User: The target is NrdI, the class Ib ribonucleoside-diphosphate reductase assembly flavoprotein from Bacillaceae.

Target sequence: MKIYYYSIAGNIRRFLANCQLDAELLNASTIAAEPFVLVTNTLGFGEVPAPVAAFLRNNHRHLVAVASSGNRNWADNFARSADLISEQYNVPIILKFEMEGTPEDAKYFTERVRCIDETYRVK

Starting nanobody sequence: QVQLQESGGGLVQAGGSLRVSCAASGRTFPLLPPAWFRQAPGKEREFLAAMSLRGRTEYGDSVRGRFTISRDYAKNSVDLQLDGLRPEDTAVYYCAASLSPYIPTRVERYDYWGQGTQVTVSS

Predicted starting complex, target first:
């Protein structure tokens, strides 16, 4: 399963380094040619980063699922970019994690991605 | 798109047991927390049971201790075991699934629904 990510402070890059999964940093020009999972940060008021929104506008047809990092100090805005993306594109949220996540978060995310990959690669 | 289809409903005597099943289709179902609801004629849809992707369960007060939710990822199915049935358990039983990773108890938080299966408990 292909993973595209966006990371401002490096939290998501560090999270994905703890996963044994291929991941590619996206930009507005990135083209998804296969099914993918998105991992993105959330901006301070629960917003989707502009490069992520632009990427999804052109590539959402291949979007399988989303995960987002956030800060629990934002309460209702914690990892809300995942909620917005899920609502807009009708895709499941795998995980909301704090900052770079825990080892348990990485194991869970990796397990879920491998489960879903089996449904796409076998068929 | 995820599609849900319930089966296993029918007529059962008071005190009896029944197992209703939810067959799911769709590649993303392994990422969706499932739930069971029911609706008796003239009543609002009632929460019965839900399960998180990490295996945590939640039950409605009226069925706690009598109903058991279970999930089989290999079969893409979710079952509800109904024990100690009473005439007031007569309803249409619905399978549901959420795009969100936590287990909400409110109807409006579920994104996918089956068409329901009738359970009738005779006195």
């Amino acid at each position: 399963m292909k993973i595209y990510y966006y990371s401002i402070a490096g939290n998501i890059r560090r999270f994905l380094a703890n996963c044994q999964l291929d991941a590619e940093l996206l930009n507005a020009s990135t083209i998804a040619a296969e099914p993918f999972v998105l991992v993105t940060n959330t901006l301070g008021f629960g917003e989707v980063p502009a490069p992520v929104a632009a990427f999804l506008r052109n590539n959402h047809r291949h979007l399988v699922a989303v995960a987002s990092s956030g800060n629990r100090n934002w309460a209702d805005n914690f990892a809300r970019s995942a909620d917005l993306i899920s609502e807009q594109y009708n895709v499941p949220i795998i995980l909301k994690f704090e900052m770079e996540g825990t080892p348990e978060d990485a194991k869970y995310f990796t397990e879920r991605v491998r489960c879903i990959d089996e449904t796409y690669r076998v068929k | 798109q995820v599609q849900l289809q319930e089966s296993g409903g029918g007529l059962v005597q008071a005190g009896g047991s029944l197992r209703v099943s939810c067959a799911a289709s769709g590649r993303t179902f392994p990422l969706l927390p499932p739930a069971w609801f029911r609706q008796a004629p003239g009543k609002e849809r009632e929460f019965l049971a839900a399960m998180s992707l990490r295996g945590r369960t939640e039950y409605g007060d009226s069925v706690r201790g009598r109903f058991t939710i279970s999930r089989d990822y290999a079969k893409n199915s979710v079952d509800l075991q109904l024990d100690g049935l009473r005439p007031e358990d007569t309803a249409v039983y619905y399978c549901a699934a959420s795009l969100s990773p936590y287990i909400p108890t409110r109807v409006e938080r579920y994104d996918y629904w089956g068409q329901g299966t009738q359970v009738t408990v005779s006195s």

All structures and binding effects here are computed predictions, not experimental measurements.

What happens on changing the binder's leucine 31 to glutamine?

Advisor: This change is predicted to diminish binding greatly. In the starting design, Leu31 of CDR1 nestles against the target's Pro92, Ile94, Arg112 and Ile116, whereas the Gln31 candidate cannot be placed reliably on the target. A polar amide probably suits this largely hydrophobic patch poorly. The starting design remains the reference, the best design so far.

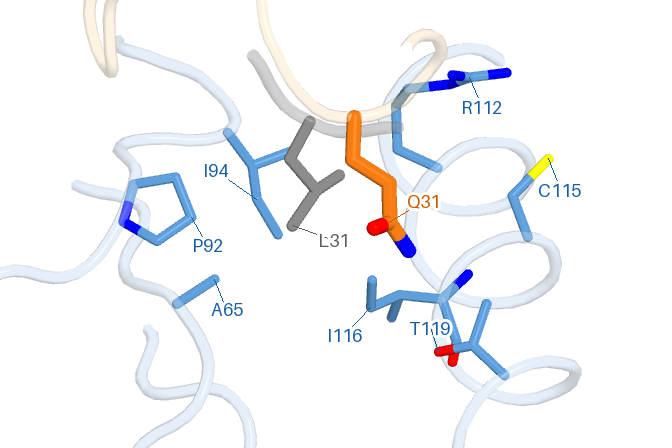
Leucine 31 (gray) to glutamine (orange), overlaid on the reference pose, with target residues including Pro92, Ile94, Arg112 and Ile116 in blue. Only one of the repeated predictions is pictured each time, with dashes for its possible hydrogen bonds; the text goes by what most predictions agree on, which may be fewer bonds.

User: And next door, proline 30 to serine?

Advisor: Predicted binding is again sharply diminished, so the reference stands. The backbone of Pro30 hydrogen-bonds to the target's Arg112, and with serine no dependable binding arrangement emerges. Serine has the same backbone carbonyl, so the likely loss is the rigidity with which proline shapes CDR1.

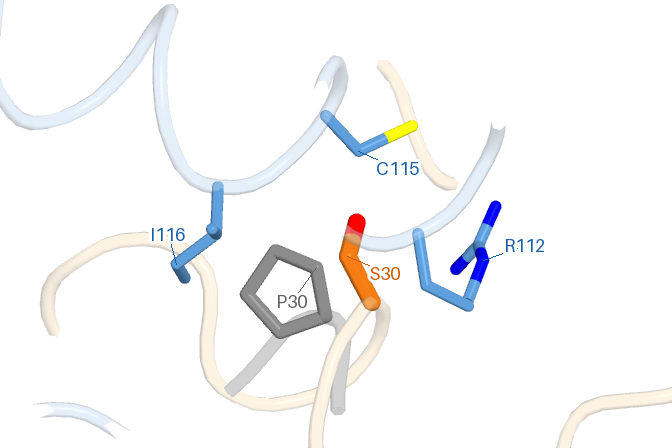
Proline 30 to serine, overlaid on the reference pose, beside target Arg112, Cys115 and Ile116.

User: What about leucine 99 to arginine, in CDR3?

Advisor: That is predicted to boost binding, and the candidate becomes the reference. Like leucine, Arg99 lies against the target's Asn90, Val91 and Pro92 and pairs backbone to backbone with Ile93. It adds hydrogen bonds to the target's Asn90 and the backbone of Ser86, while the binder's Leu53 gains contact with target Arg112. Arginine's long stem seems to replace leucine's packing as its tip reaches polar partners.

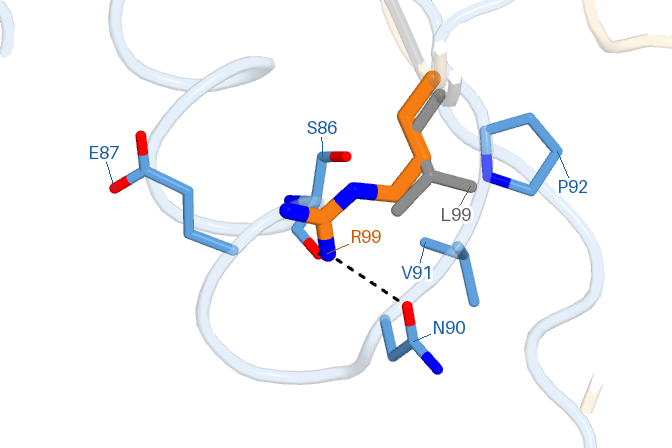
Leucine 99 to arginine, with target Ser86, Asn90, Val91 and Pro92.

User: With Arg99 in place, how does tyrosine 102 to glutamine fare?

Advisor: Binding is predicted to stay about the same, and the change is not kept. Tyr102 in CDR3 rests against the target's Lys96, while glutamine finds no lasting partner. The ring's contact therefore appears dispensable.

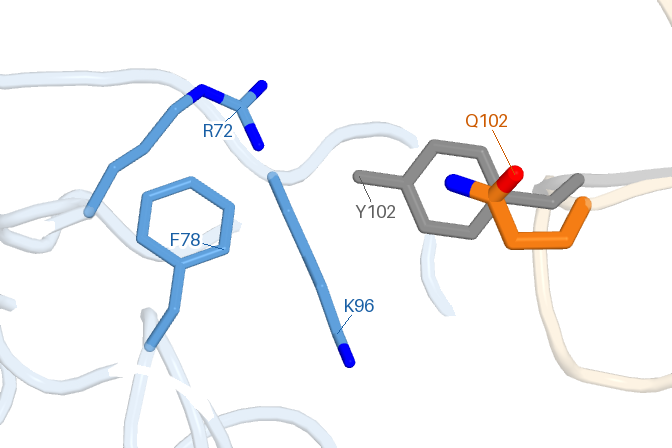
Tyrosine 102 to glutamine, near target Arg72, Phe78 and Lys96.

User: What does proline 101 to valine do?

Advisor: It is predicted to diminish binding severely. Pro101 in CDR3 sits against the target's Ile93, and valine touches Leu95 and Lys96 as well. Elsewhere, however, the binder's Pro30 loses its hydrogen bond to target Arg112, and its Tyr102 leaves target Lys96. Proline may hold a loop shape that seats the whole binder, which extra local contact cannot replace. The reference keeps it.

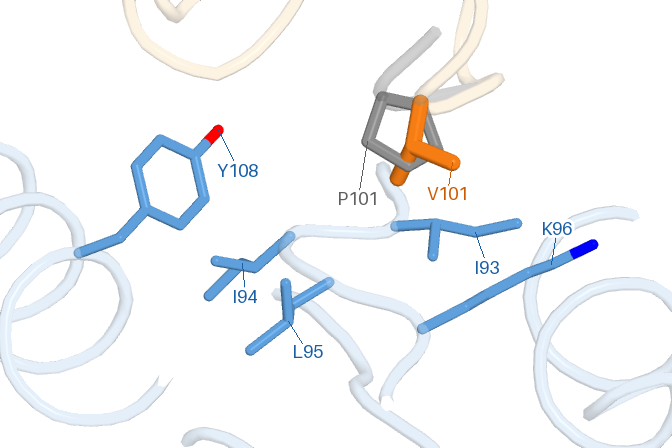
Proline 101 to valine, with target Ile93, Leu95 and Lys96.

User: And proline 101 to tryptophan?

Advisor: This too is predicted to diminish binding greatly, and is set aside. Tryptophan retains contact with the target's Ile93 and reaches Lys96, but the binder's Pro30 and Tyr102 lose the same interactions as with valine. Such similar results from very different side chains suggest that losing proline is itself the problem.

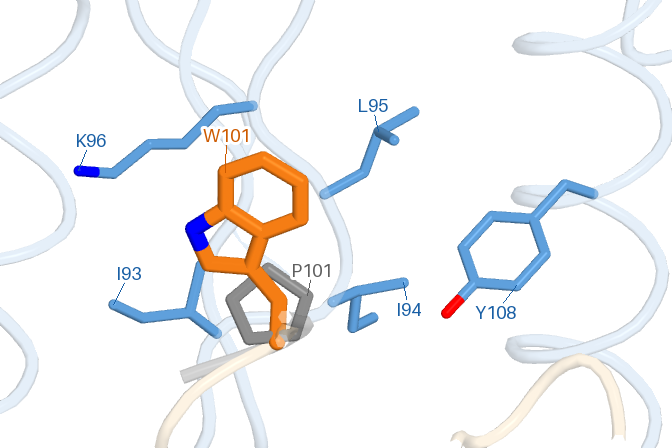
Proline 101 to tryptophan, with target Ile93, Lys96 and Tyr108.

User: In CDR2, what follows from leucine 53 to histidine?

Advisor: The prediction is diminished binding, so leucine stays. Leu53 touches the target's Tyr108 and Arg112, whereas histidine keeps only Tyr108. Its flat, more polar ring may fit less well along the hydrocarbon part of that arginine.

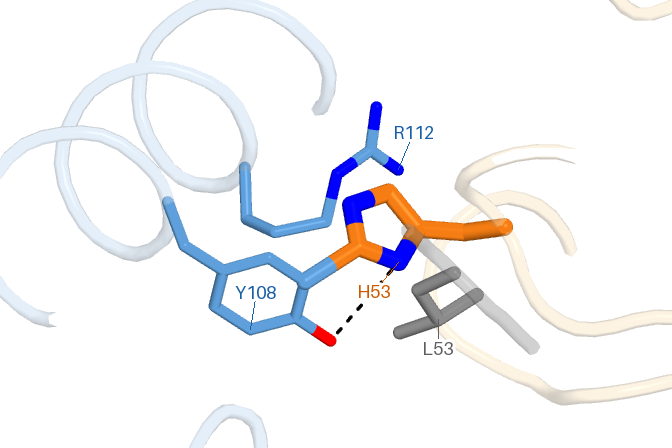
Leucine 53 to histidine, beside target Tyr108 and Arg112.

User: Suppose a candidate combines arginine 27 to isoleucine, threonine 28 to tyrosine and tyrosine 112 to glutamine?

Advisor: Together they are predicted to diminish binding sharply, and none is carried forward. In the reference's CDR1, Arg27 hydrogen-bonds through its backbone to target Thr119 and leans on Tyr120, while Thr28 meets target Pro92. The binder's Tyr112, in CDR3, hydrogen-bonds to target Asn90. The candidate yields no trustworthy model of the complex, and this result cannot single out one change as the cause.

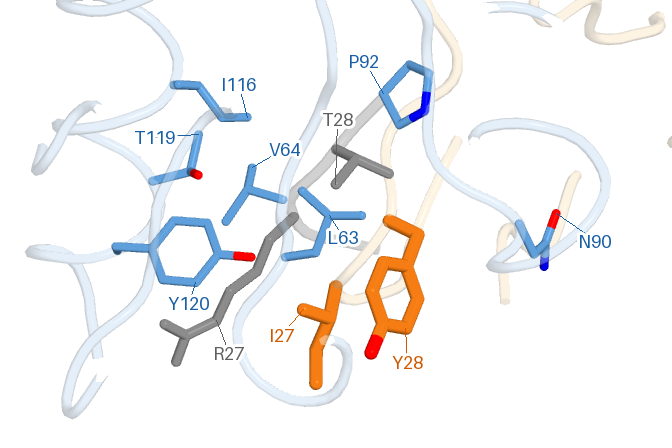
Threonine 28 to tyrosine and arginine 27 to isoleucine, overlaid on the reference pose, near target Pro92, Thr119 and Tyr120.

User: How about leucine 31 to isoleucine, leucine 53 to glycine and arginine 99 to histidine?

Advisor: This set is predicted to diminish binding, leaving the reference as it is. Ile31 keeps leucine's contacts, but Gly53 only grazes the target's Tyr108 and loses Arg112. His99 preserves the packing and the backbone pairing with target Ile93, without arginine's hydrogen bonds to Ser86 and Asn90. The binder's Tyr112 also loses its bond to Asn90, although its Arg27 gains one to the backbone of target Thr119. The losses at positions 53 and 99 are plausible causes, but neither is isolated.

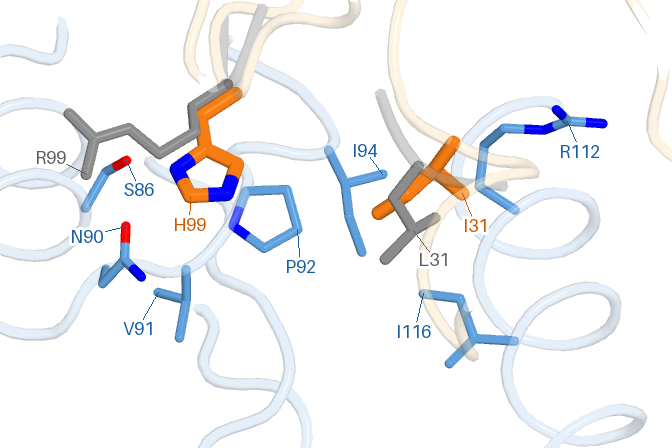
Arginine 99 to histidine and leucine 31 to isoleucine, with target Ser86, Asn90, Pro92, Ile94 and Ile116.

User: What does the binder's tyrosine 112 to glutamine do alone?

Advisor: On its own it is predicted to diminish binding, so tyrosine is retained. Gln112 gives up the hydrogen bond to the target's Asn90 and makes no persistent contact in its place. A new bond from the binder's Arg99 to target Ser86 apparently does not compensate. Either tyrosine's hydroxyl or its ring could be what matters.

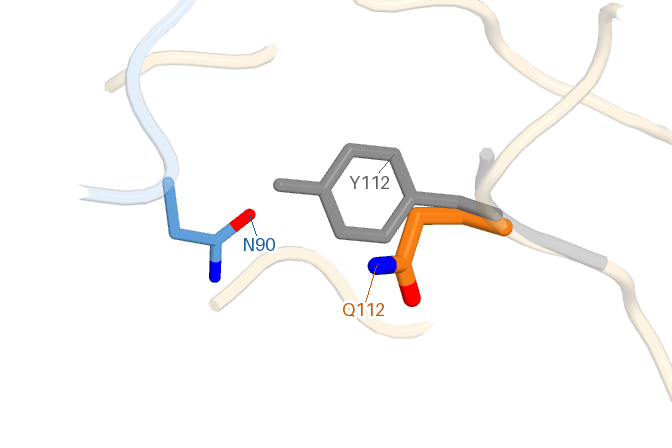
Tyrosine 112 to glutamine, beside target Asn90.

User: Back at position 102, what about tyrosine 102 to aspartate?

Advisor: Aspartate is predicted to boost binding, and it joins Arg99 in a new reference. Tyrosine's contact with the target's Lys96 disappears and Asp102 forms no stable replacement, so direct contacts do not explain the gain. Since uncharged glutamine makes little difference here, one possibility is longer-range attraction between the negative charge and the target's nearby Lys96 and Arg72.

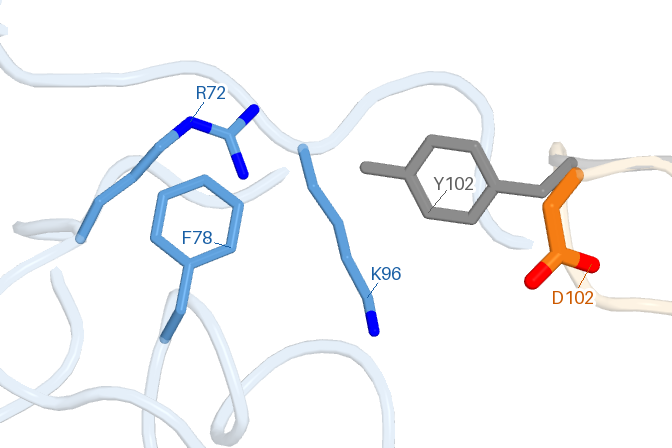
Tyrosine 102 to aspartate, near target Arg72, Phe78 and Lys96.

User: How does serine 100 to glutamine compare with that reference?

Advisor: Predicted binding is essentially unchanged, and the candidate is not adopted. Ser100 in CDR3 has no consistent contact, while the longer glutamine hydrogen-bonds to the target's Asp83 and Lys96. Meanwhile, the binder's framework residue Tyr73 loses contact with target Arg112. That loss, or the cost of stripping water from polar groups, may cancel the new bonds.

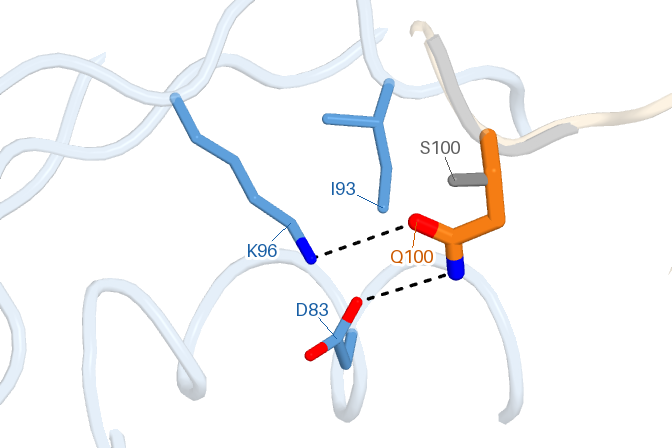
Serine 100 to glutamine, with target Asp83, Ile93 and Lys96.

User: And valine 107 to proline?

Advisor: It is predicted to leave binding much as it is, so the reference holds. Neither residue engages the target steadily from this part of CDR3, and the loop seems to tolerate proline without benefiting from it.

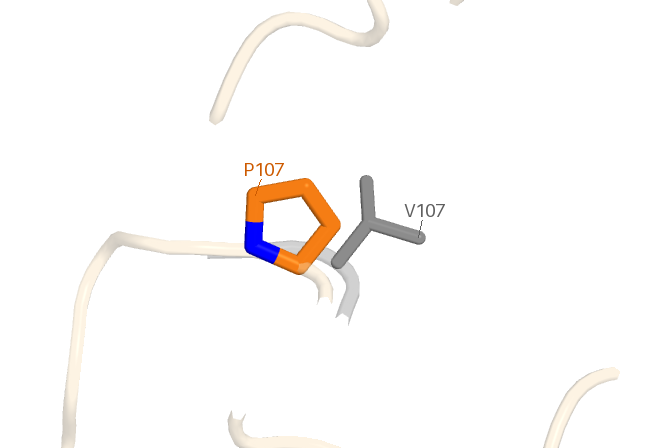
Valine 107 to proline, with no target residue near enough to be shown.

User: What happens with proline 30 to glutamine, leucine 53 to methionine and proline 101 to methionine together?

Advisor: The combination is predicted to diminish binding heavily and is dropped. In the reference, Pro30 bonds through its backbone to target Arg112 and touches Cys115 and Ile116, Leu53 meets target Tyr108 and Arg112, and Pro101 rests on target Ile93. The candidate's position on the target is too uncertain to assign contacts. The result agrees with the earlier proline replacements, though each change's share is unknown.

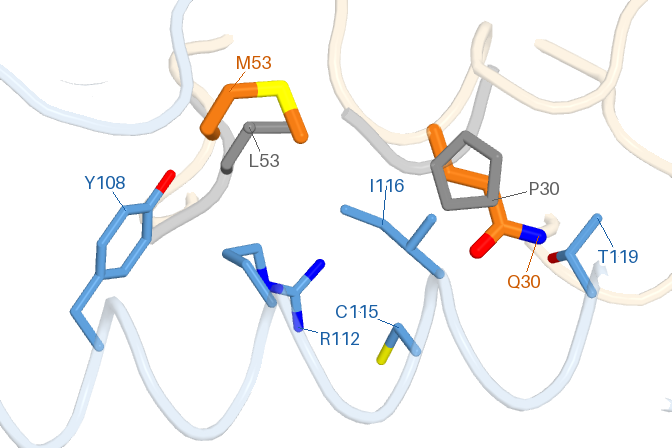
Proline 30 to glutamine and leucine 53 to methionine, with target Tyr108, Arg112, Cys115 and Ile116.

User: And proline 33 to alanine, serine 100 to glutamine and proline 104 to glycine together?

Advisor: These are predicted to boost binding, and all three enter the reference. Positions 33 in CDR1 and 104 in CDR3 have no sustained target contact before or after. Gln100 again adds hydrogen bonds to the target's Asp83 and Lys96. The binder's Pro101 gains contact with target Ile94, while its Leu53 loses target Arg112. Because Gln100 alone is neutral, one or both proline replacements probably contribute, perhaps by letting the loops settle differently.

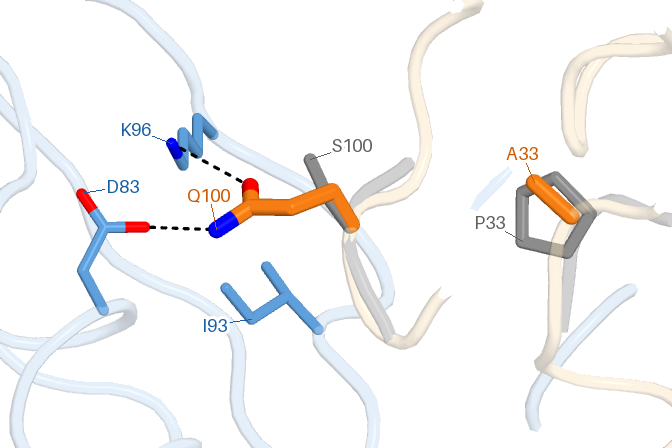
Serine 100 to glutamine and proline 33 to alanine, with target Asp83, Ile93 and Lys96.

User: What about the binder's tyrosine 112 to phenylalanine?

Advisor: Little difference in binding is predicted, and the reference keeps tyrosine. Lacking the hydroxyl, Phe112 loses the hydrogen bond to target Asn90 and has no regular contact. The binder's Arg99 trades its bonds to Asn90 and the Ser86 backbone for one to the Asn90 backbone, and its Thr28 leaves target Pro92. With phenylalanine tolerated and glutamine unfavorable, the aromatic ring seems to matter more than the hydroxyl, possibly as a support for CDR3.

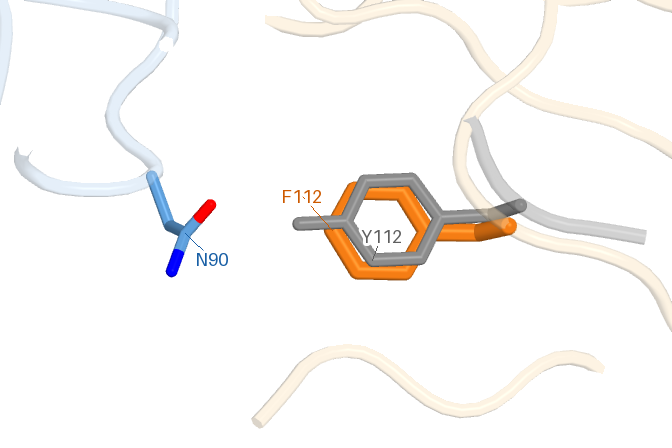
Tyrosine 112 to phenylalanine, beside target Asn90.

User: Which design comes out best overall?

Advisor: It is the current reference: QVQLQESGGGLVQAGGSLRVSCAASGRTFPLLAPAWFRQAPGKEREFLAAMSLRGRTEYGDSVRGRFTISRDYAKNSVDLQLDGLRPEDTAVYYCAASRQPDIGTRVERYDYWGQGTQVTVSS

It carries proline 33 to alanine, leucine 99 to arginine, serine 100 to glutamine, tyrosine 102 to aspartate and proline 104 to glycine. Together these are predicted to boost binding greatly over the start, with a confidently modelled interface.

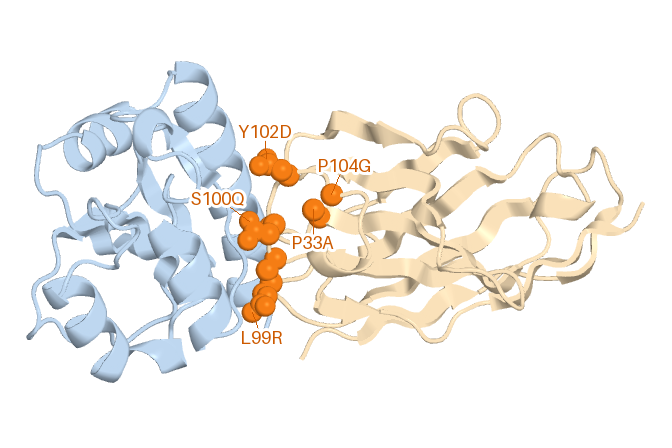
The whole final complex, with the target pale blue, the binder pale orange and the side chains that differ from the start as orange spheres.

User: So what does this target want from a binder?

Advisor: The predictions favor hydrophobic packing bordered by polar contacts. Binder position 31 suits an aliphatic side chain such as leucine against the target's Pro92, Ile94 and Ile116. Leucine is also preferred at 53, on target Tyr108, beside a salt bridge from binder Arg54 to target Asp105 that no candidate tests. Position 99 pairs with the backbone of target Ile93 and does best with arginine, which both packs and reaches Ser86 and Asn90.

Around that core, they favor aspartate at binder position 102, an aromatic ring at 112, and glutamine at 100 in company with Ala33 and Gly104. They argue against a polar residue at 31, histidine at 53, and replacing Pro30 or Pro101, the prolines that touch the target. Added contacts alone do not ensure a predicted boost, especially when others are lost elsewhere in the interface.